Designing an antibody Fv against a Planctomycetota polymerase nucleotidyl transferase domain-containing protein

Target sequence: MMARRVSREDSDIDIIIVSKDFKNKSIFERVELTTGIGRELVKKTMEPFAIMYYSDEEWNKGASLIINTAKEDGVVIYD

Starting heavy and light variable domains: VH: EVQLQESGPSLVKPSQTLSLTCSVTGDSIFSDLWSWIRKFPGNKLEYMGYILGPRQNGYHPSLKSRISITRDTSKNQYYLQLNSVTTEDTATYYCASLVLQVWGAGTTVTVSS VL: DIVLTQSPATLSVTPGDSVSLSCRASQSYRNSNHWYQQKSHESPRLLIKYLYTSISGIPSRFSGSGSGTDFTLSINSVETEDFGMYFCQQEDQDYATFGGGTKLEIK

The heavy chain spans helical and strand surfaces of the target. Heavy Leu33, Leu52 and Val99 gather around the target's helical Ile27, Phe28 and Val31, while heavy Gln56 and Arg71 hydrogen-bond to the strand backbone at target Ile51 and Phe49. The light chain meets the target's Asn24–Ser26 loop and the adjoining helix, where light Lys49 pairs with target Glu32.

All structures and outcomes here are model predictions, not experimental results. Numbering is sequential along each chain, and antibody residues are marked heavy or light. Each candidate is made from and compared with the parent, the best design so far.

1. Heavy F30Q replaces a CDR-H1 phenylalanine that rests against target Val42, Glu47, Pro48 and Phe49. Computed binding goes up, and this candidate becomes the parent. The glutamine keeps only Phe49 as a partner but hydrogen-bonds to its backbone. An amide that satisfies a strand's backbone is apparently worth more here than broad nonpolar contact.

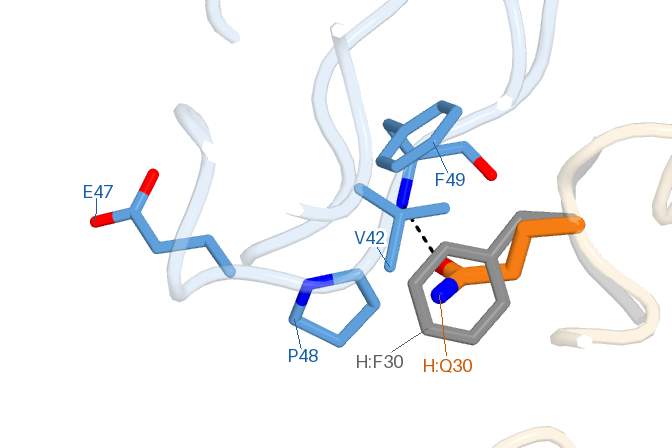
Heavy F30Q beside target Val42, Glu47, Pro48 and Phe49, with the old side chain gray, the new one orange and target residues blue. Throughout, dashed lines are the polar contacts of just the one model drawn; some don't hold up in repeat predictions, and the text doesn't count them.

2. Heavy L33F is paired with light Y95Q. The CDR-H1 leucine contacts target Ile27, Phe28 and Val31, whereas the CDR-L3 tyrosine only grazes Phe28. The result is a predicted loss. Light Gln95 remains peripheral, but heavy Phe33 misses Ile27. A rigid ring may fit this cluster less well than leucine, although either replacement could be responsible.

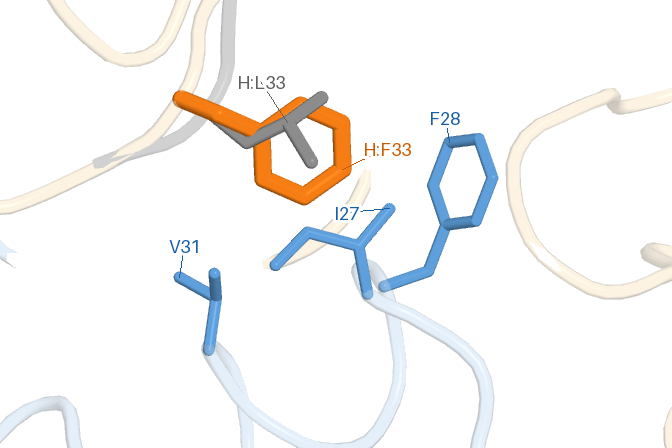
Heavy L33F with target Ile27, Phe28 and Val31.

3. Heavy L33Q changes the same leucine, while light R30N replaces a CDR-L1 arginine that hydrogen-bonds to the backbone of target Asn24. Computed binding goes down. The asparagine preserves that bond, but heavy Gln33 loses Ile27 and Val31. Suspicion falls on placing a polar amide among hydrophobic residues, though that change is not tested alone.

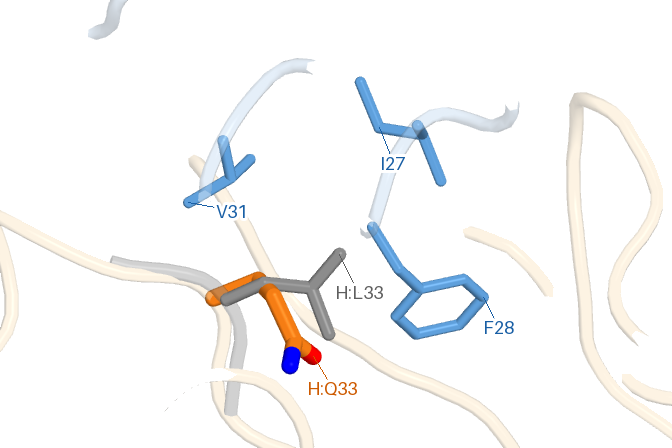
Heavy L33Q with target Ile27, Phe28 and Val31.

4. Heavy D32I and V99T replace a CDR-H1 aspartate that brushes target Val31 and a CDR-H3 valine that lies against Val31 and Glu32. The pair brings a predicted loss. Heavy Ile32 finds no steady partner, and heavy Thr99 keeps the valine's contacts. A partly buried hydroxyl may be costly, but the contacts do not settle the cause.

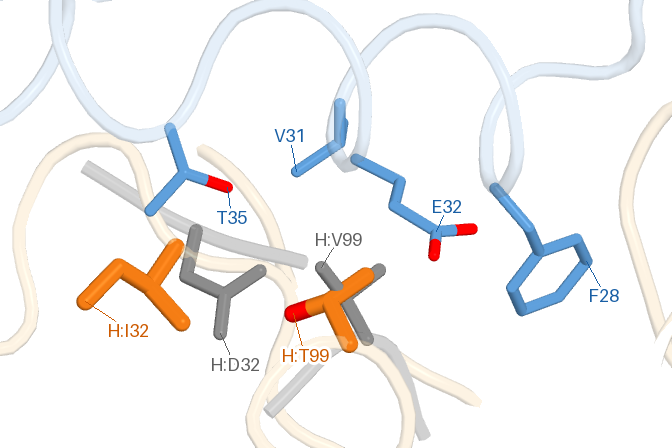
Heavy V99T and D32I near target Phe28, Val31, Glu32 and Thr35.

5. Heavy S31T adds a methyl group to the CDR-H1 serine facing target Gly38. Computed binding holds about level, so the parent stays. Threonine also reaches Val42, suggesting room for a little more bulk but little reward for it.

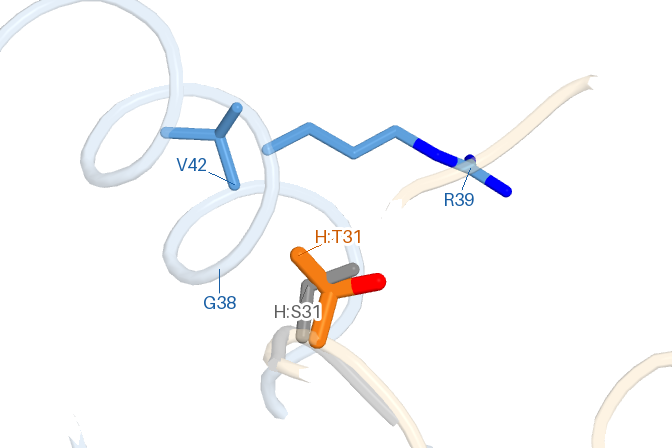
Heavy S31T with target Gly38, Arg39 and Val42.

6. Heavy Q30I replaces the glutamine bonded to the backbone of target Phe49. A predicted loss follows. Isoleucine touches Val42, Pro48 and Phe49, but its side chain cannot hydrogen-bond. This single change strengthens the case for a polar group here.

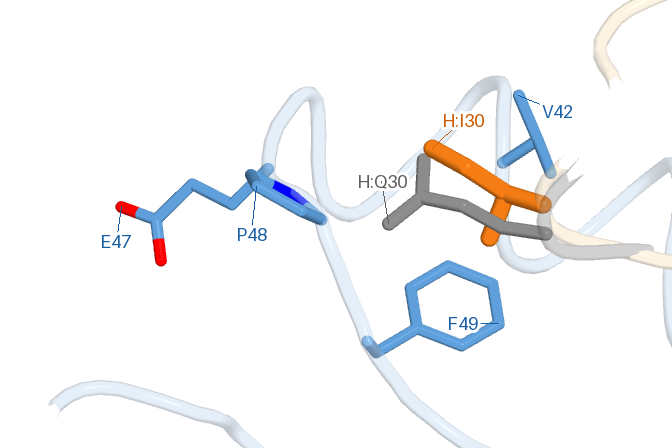
Heavy Q30I with target Val42, Glu47, Pro48 and Phe49.

7. Light R30T and Y50W alter the arginine at target Asn24 and a CDR-L2 tyrosine that leans on target Glu29 and hydrogen-bonds to Glu32. Computed binding is essentially unchanged, and the parent is kept. Neither new residue holds a steady contact, so the original interactions seem to contribute little overall.

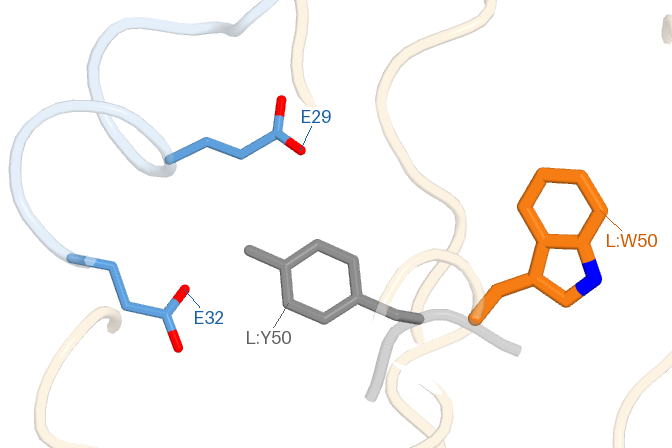
Light Y50W near target Glu29 and Glu32.

8. Light Y50T shrinks that same tyrosine beside target Glu29 and Glu32. There is no clear predicted gain or loss, and the parent stands. Threonine loses both contacts, implying that the tyrosine is dispensable, perhaps because water can hydrate these glutamates equally well.

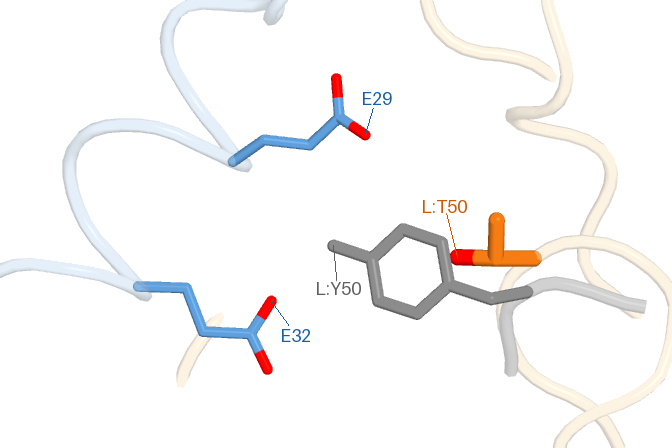
Light Y50T near target Glu29 and Glu32.

9. Heavy D32V and V99Y revisit the aspartate that skims target Val31 and the valine against Val31 and Glu32. Computed binding goes down sharply. Heavy Val32 remains marginal, heavy Tyr99 loses Val31, and the bond from heavy Gln56 to target Ile51 disappears. The large ring may displace the antibody, although its effect cannot be separated from that of D32V.

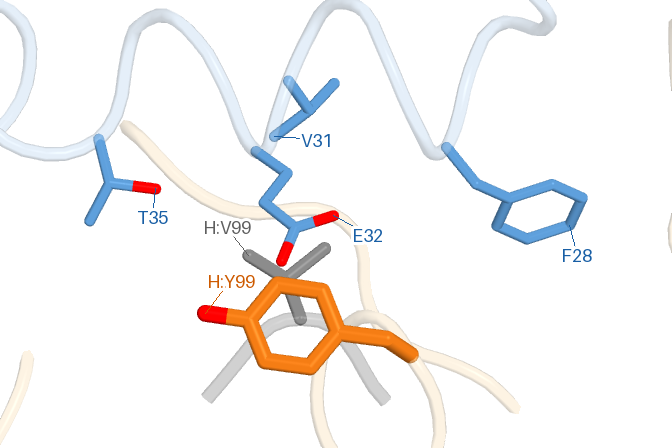
Heavy V99Y near target Phe28, Val31, Glu32 and Thr35.

10. Heavy Q30W and D32V replace the glutamine bonded to target Phe49 and the aspartate at the edge of Val31. This candidate shows a predicted loss. Heavy Val32 again does little, while tryptophan touches only Val42, which heavy Ser28 no longer reaches. The missing backbone bond is a likely cause, consistent with candidate 6, though D32V may contribute.

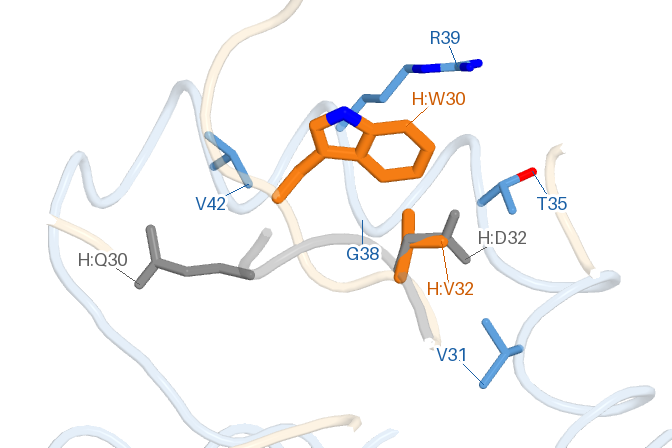
Heavy Q30W and D32V near target Val31, Thr35, Gly38, Arg39 and Val42, with the old binder laid onto the new pose.

11. Heavy L52F enlarges a CDR-H2 leucine nestled against target Ile27, Val31 and Tyr53. Computed binding goes down. Phenylalanine keeps these partners and adds Ile51, and heavy Arg55 gains a salt bridge to target Asp12. The contacts do not explain the loss, but the ring may crowd the space between helix and strand.

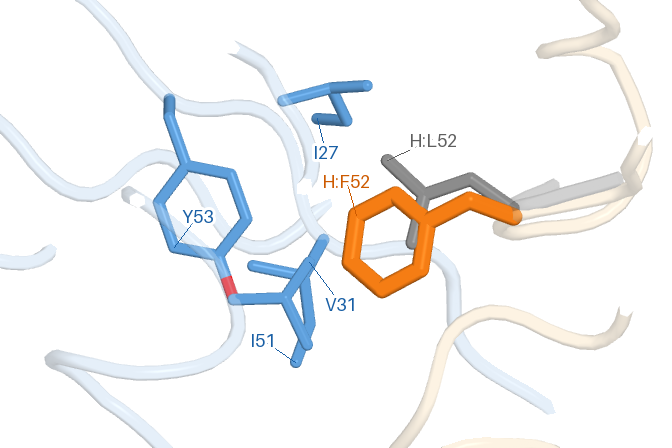
Heavy L52F with target Ile27, Val31, Ile51 and Tyr53.

12. Heavy S31F accompanies light D92G. The serine faces target Gly38, and the CDR-L3 aspartate lies just within reach of target Ser26. Together they give a predicted loss. The glycine makes only glancing contact. The ring adds target Leu41, Val42 and Ile51, but heavy Gln30 loses its backbone bond and light Ala96 leaves target Phe28. Added bulk may disturb neighboring contacts, or glycine may loosen the light-chain loop.

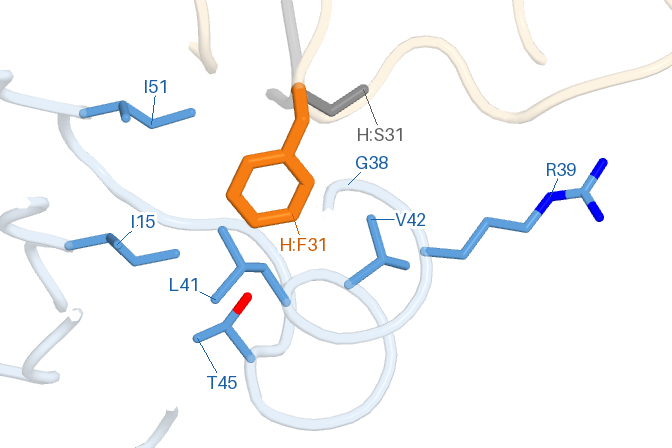
Heavy S31F with target residues including Gly38, Leu41, Val42 and Ile51.

13. Heavy S31D and light D92Y change the same residues, beside target Gly38 and Ser26 respectively. Computed binding goes down. The new aspartate reaches Val42 and hydrogen-bonds to the backbone of target Arg39, while the tyrosine only skims the target. Heavy Gln56 loses its bond to target Ile51, which may outweigh the new contacts. Neither replacement can be singled out.

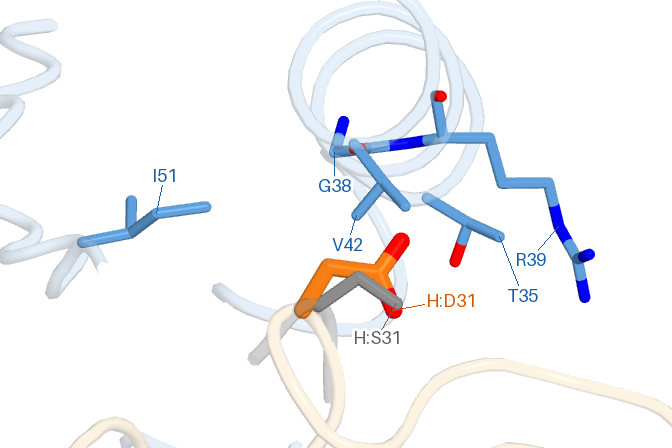
Heavy S31D with target Thr35, Gly38, Arg39, Val42 and Ile51.

14. Heavy D32T changes only the aspartate bordering target Val31. Computed binding scarcely moves, and the parent is retained. Threonine is just as peripheral, and heavy Arg55 pairs with target Asp12 to no evident benefit. The charge at heavy position 32 therefore seems unnecessary. This hints that the accompanying replacements drive the losses in candidates 4, 9 and 10, although isoleucine and valine could behave differently from threonine.

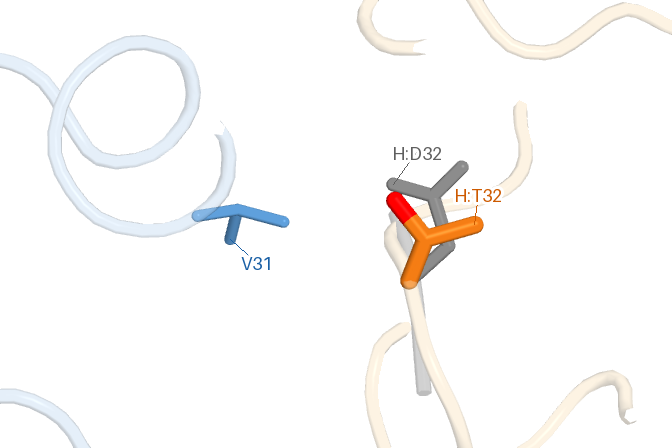
Heavy D32T beside target Val31.

15. Heavy L52I and Q56N both lie in CDR-H2. The leucine contacts target Ile27, Val31 and Tyr53, and the glutamine bonds to the backbone of Ile51. The outcome is a predicted gain, making this the new parent. Isoleucine gives up Val31, while asparagine keeps the bond and adds contact with target Met52. Heavy Arg55 again pairs with target Asp12, but candidates 11 and 14 suggest this is not enough by itself. The shorter amide and rearranged branch may seat the loop better against the strand, though neither can be credited separately.

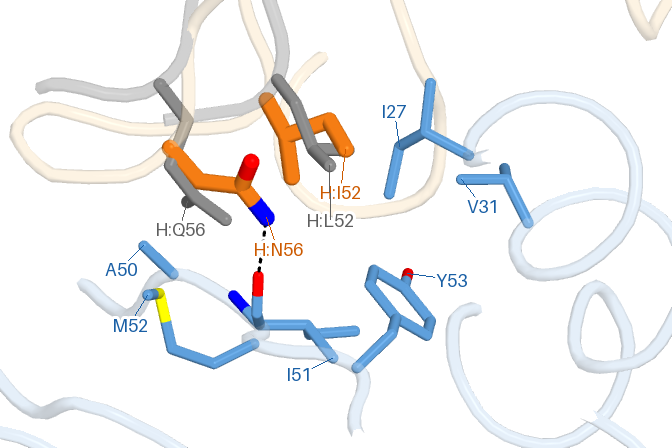
Heavy L52I and Q56N with target Ile27, Val31, Ala50, Ile51, Met52 and Tyr53.

16. Heavy P54R replaces a CDR-H2 proline that lightly touches target Asp12 and Ala50. Computed binding goes down, so the parent remains. Arginine forms salt bridges with target Asp12 and Asp14 and a backbone-to-backbone bond with Phe49, but also approaches the positive target Arg8. That repulsion, or the loss of proline's rigidity, may cancel the benefit.

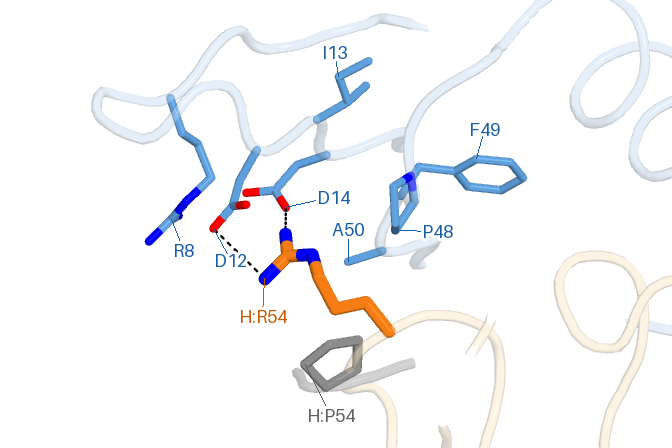
Heavy P54R near target Arg8, Asp12, Asp14, Phe49 and Ala50, with the old binder laid onto the new pose.

The best design is candidate 15, which carries heavy F30Q, L52I and Q56N with an unchanged light chain. Its predicted gain over the start is large, and its interface is modelled with moderate confidence.

Final sequences: VH: EVQLQESGPSLVKPSQTLSLTCSVTGDSIQSDLWSWIRKFPGNKLEYMGYIIGPRNNGYHPSLKSRISITRDTSKNQYYLQLNSVTTEDTATYYCASLVLQVWGAGTTVTVSS VL: DIVLTQSPATLSVTPGDSVSLSCRASQSYRNSNHWYQQKSHESPRLLIKYLYTSISGIPSRFSGSGSGTDFTLSINSVETEDFGMYFCQQEDQDYATFGGGTKLEIK

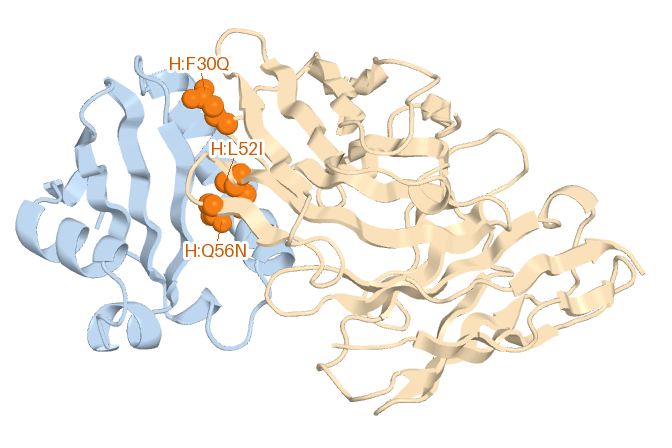
The final complex, with the target pale blue, the binder pale orange and side chains that differ from the start shown as orange spheres.

For this target, the predictions favor polar side chains along the strand backbone: glutamine at heavy 30 for target Phe49, and an amide at heavy 56 for target Ile51. Around target Ile27, Phe28, Val31 and Tyr53, they favor compact aliphatic residues, namely heavy Leu33, Val99 and Ile52, the last tested only together with heavy Asn56. Small serine or threonine suits heavy 31 opposite target Gly38. Light positions 30 and 50 appear tolerant, and heavy 32 accepts threonine.

The changes to avoid are hydrophobic residues at heavy 30, phenylalanine at heavy 52 and arginine in place of heavy Pro54. Paired replacements also argue, less firmly, against rings at heavy 31, 33 and 99 and polar groups at heavy 33 and 99. Extra contacts and salt bridges do not reliably raise computed binding, which seems to depend more on a close fit that preserves the hydrogen bonds to the target's strand.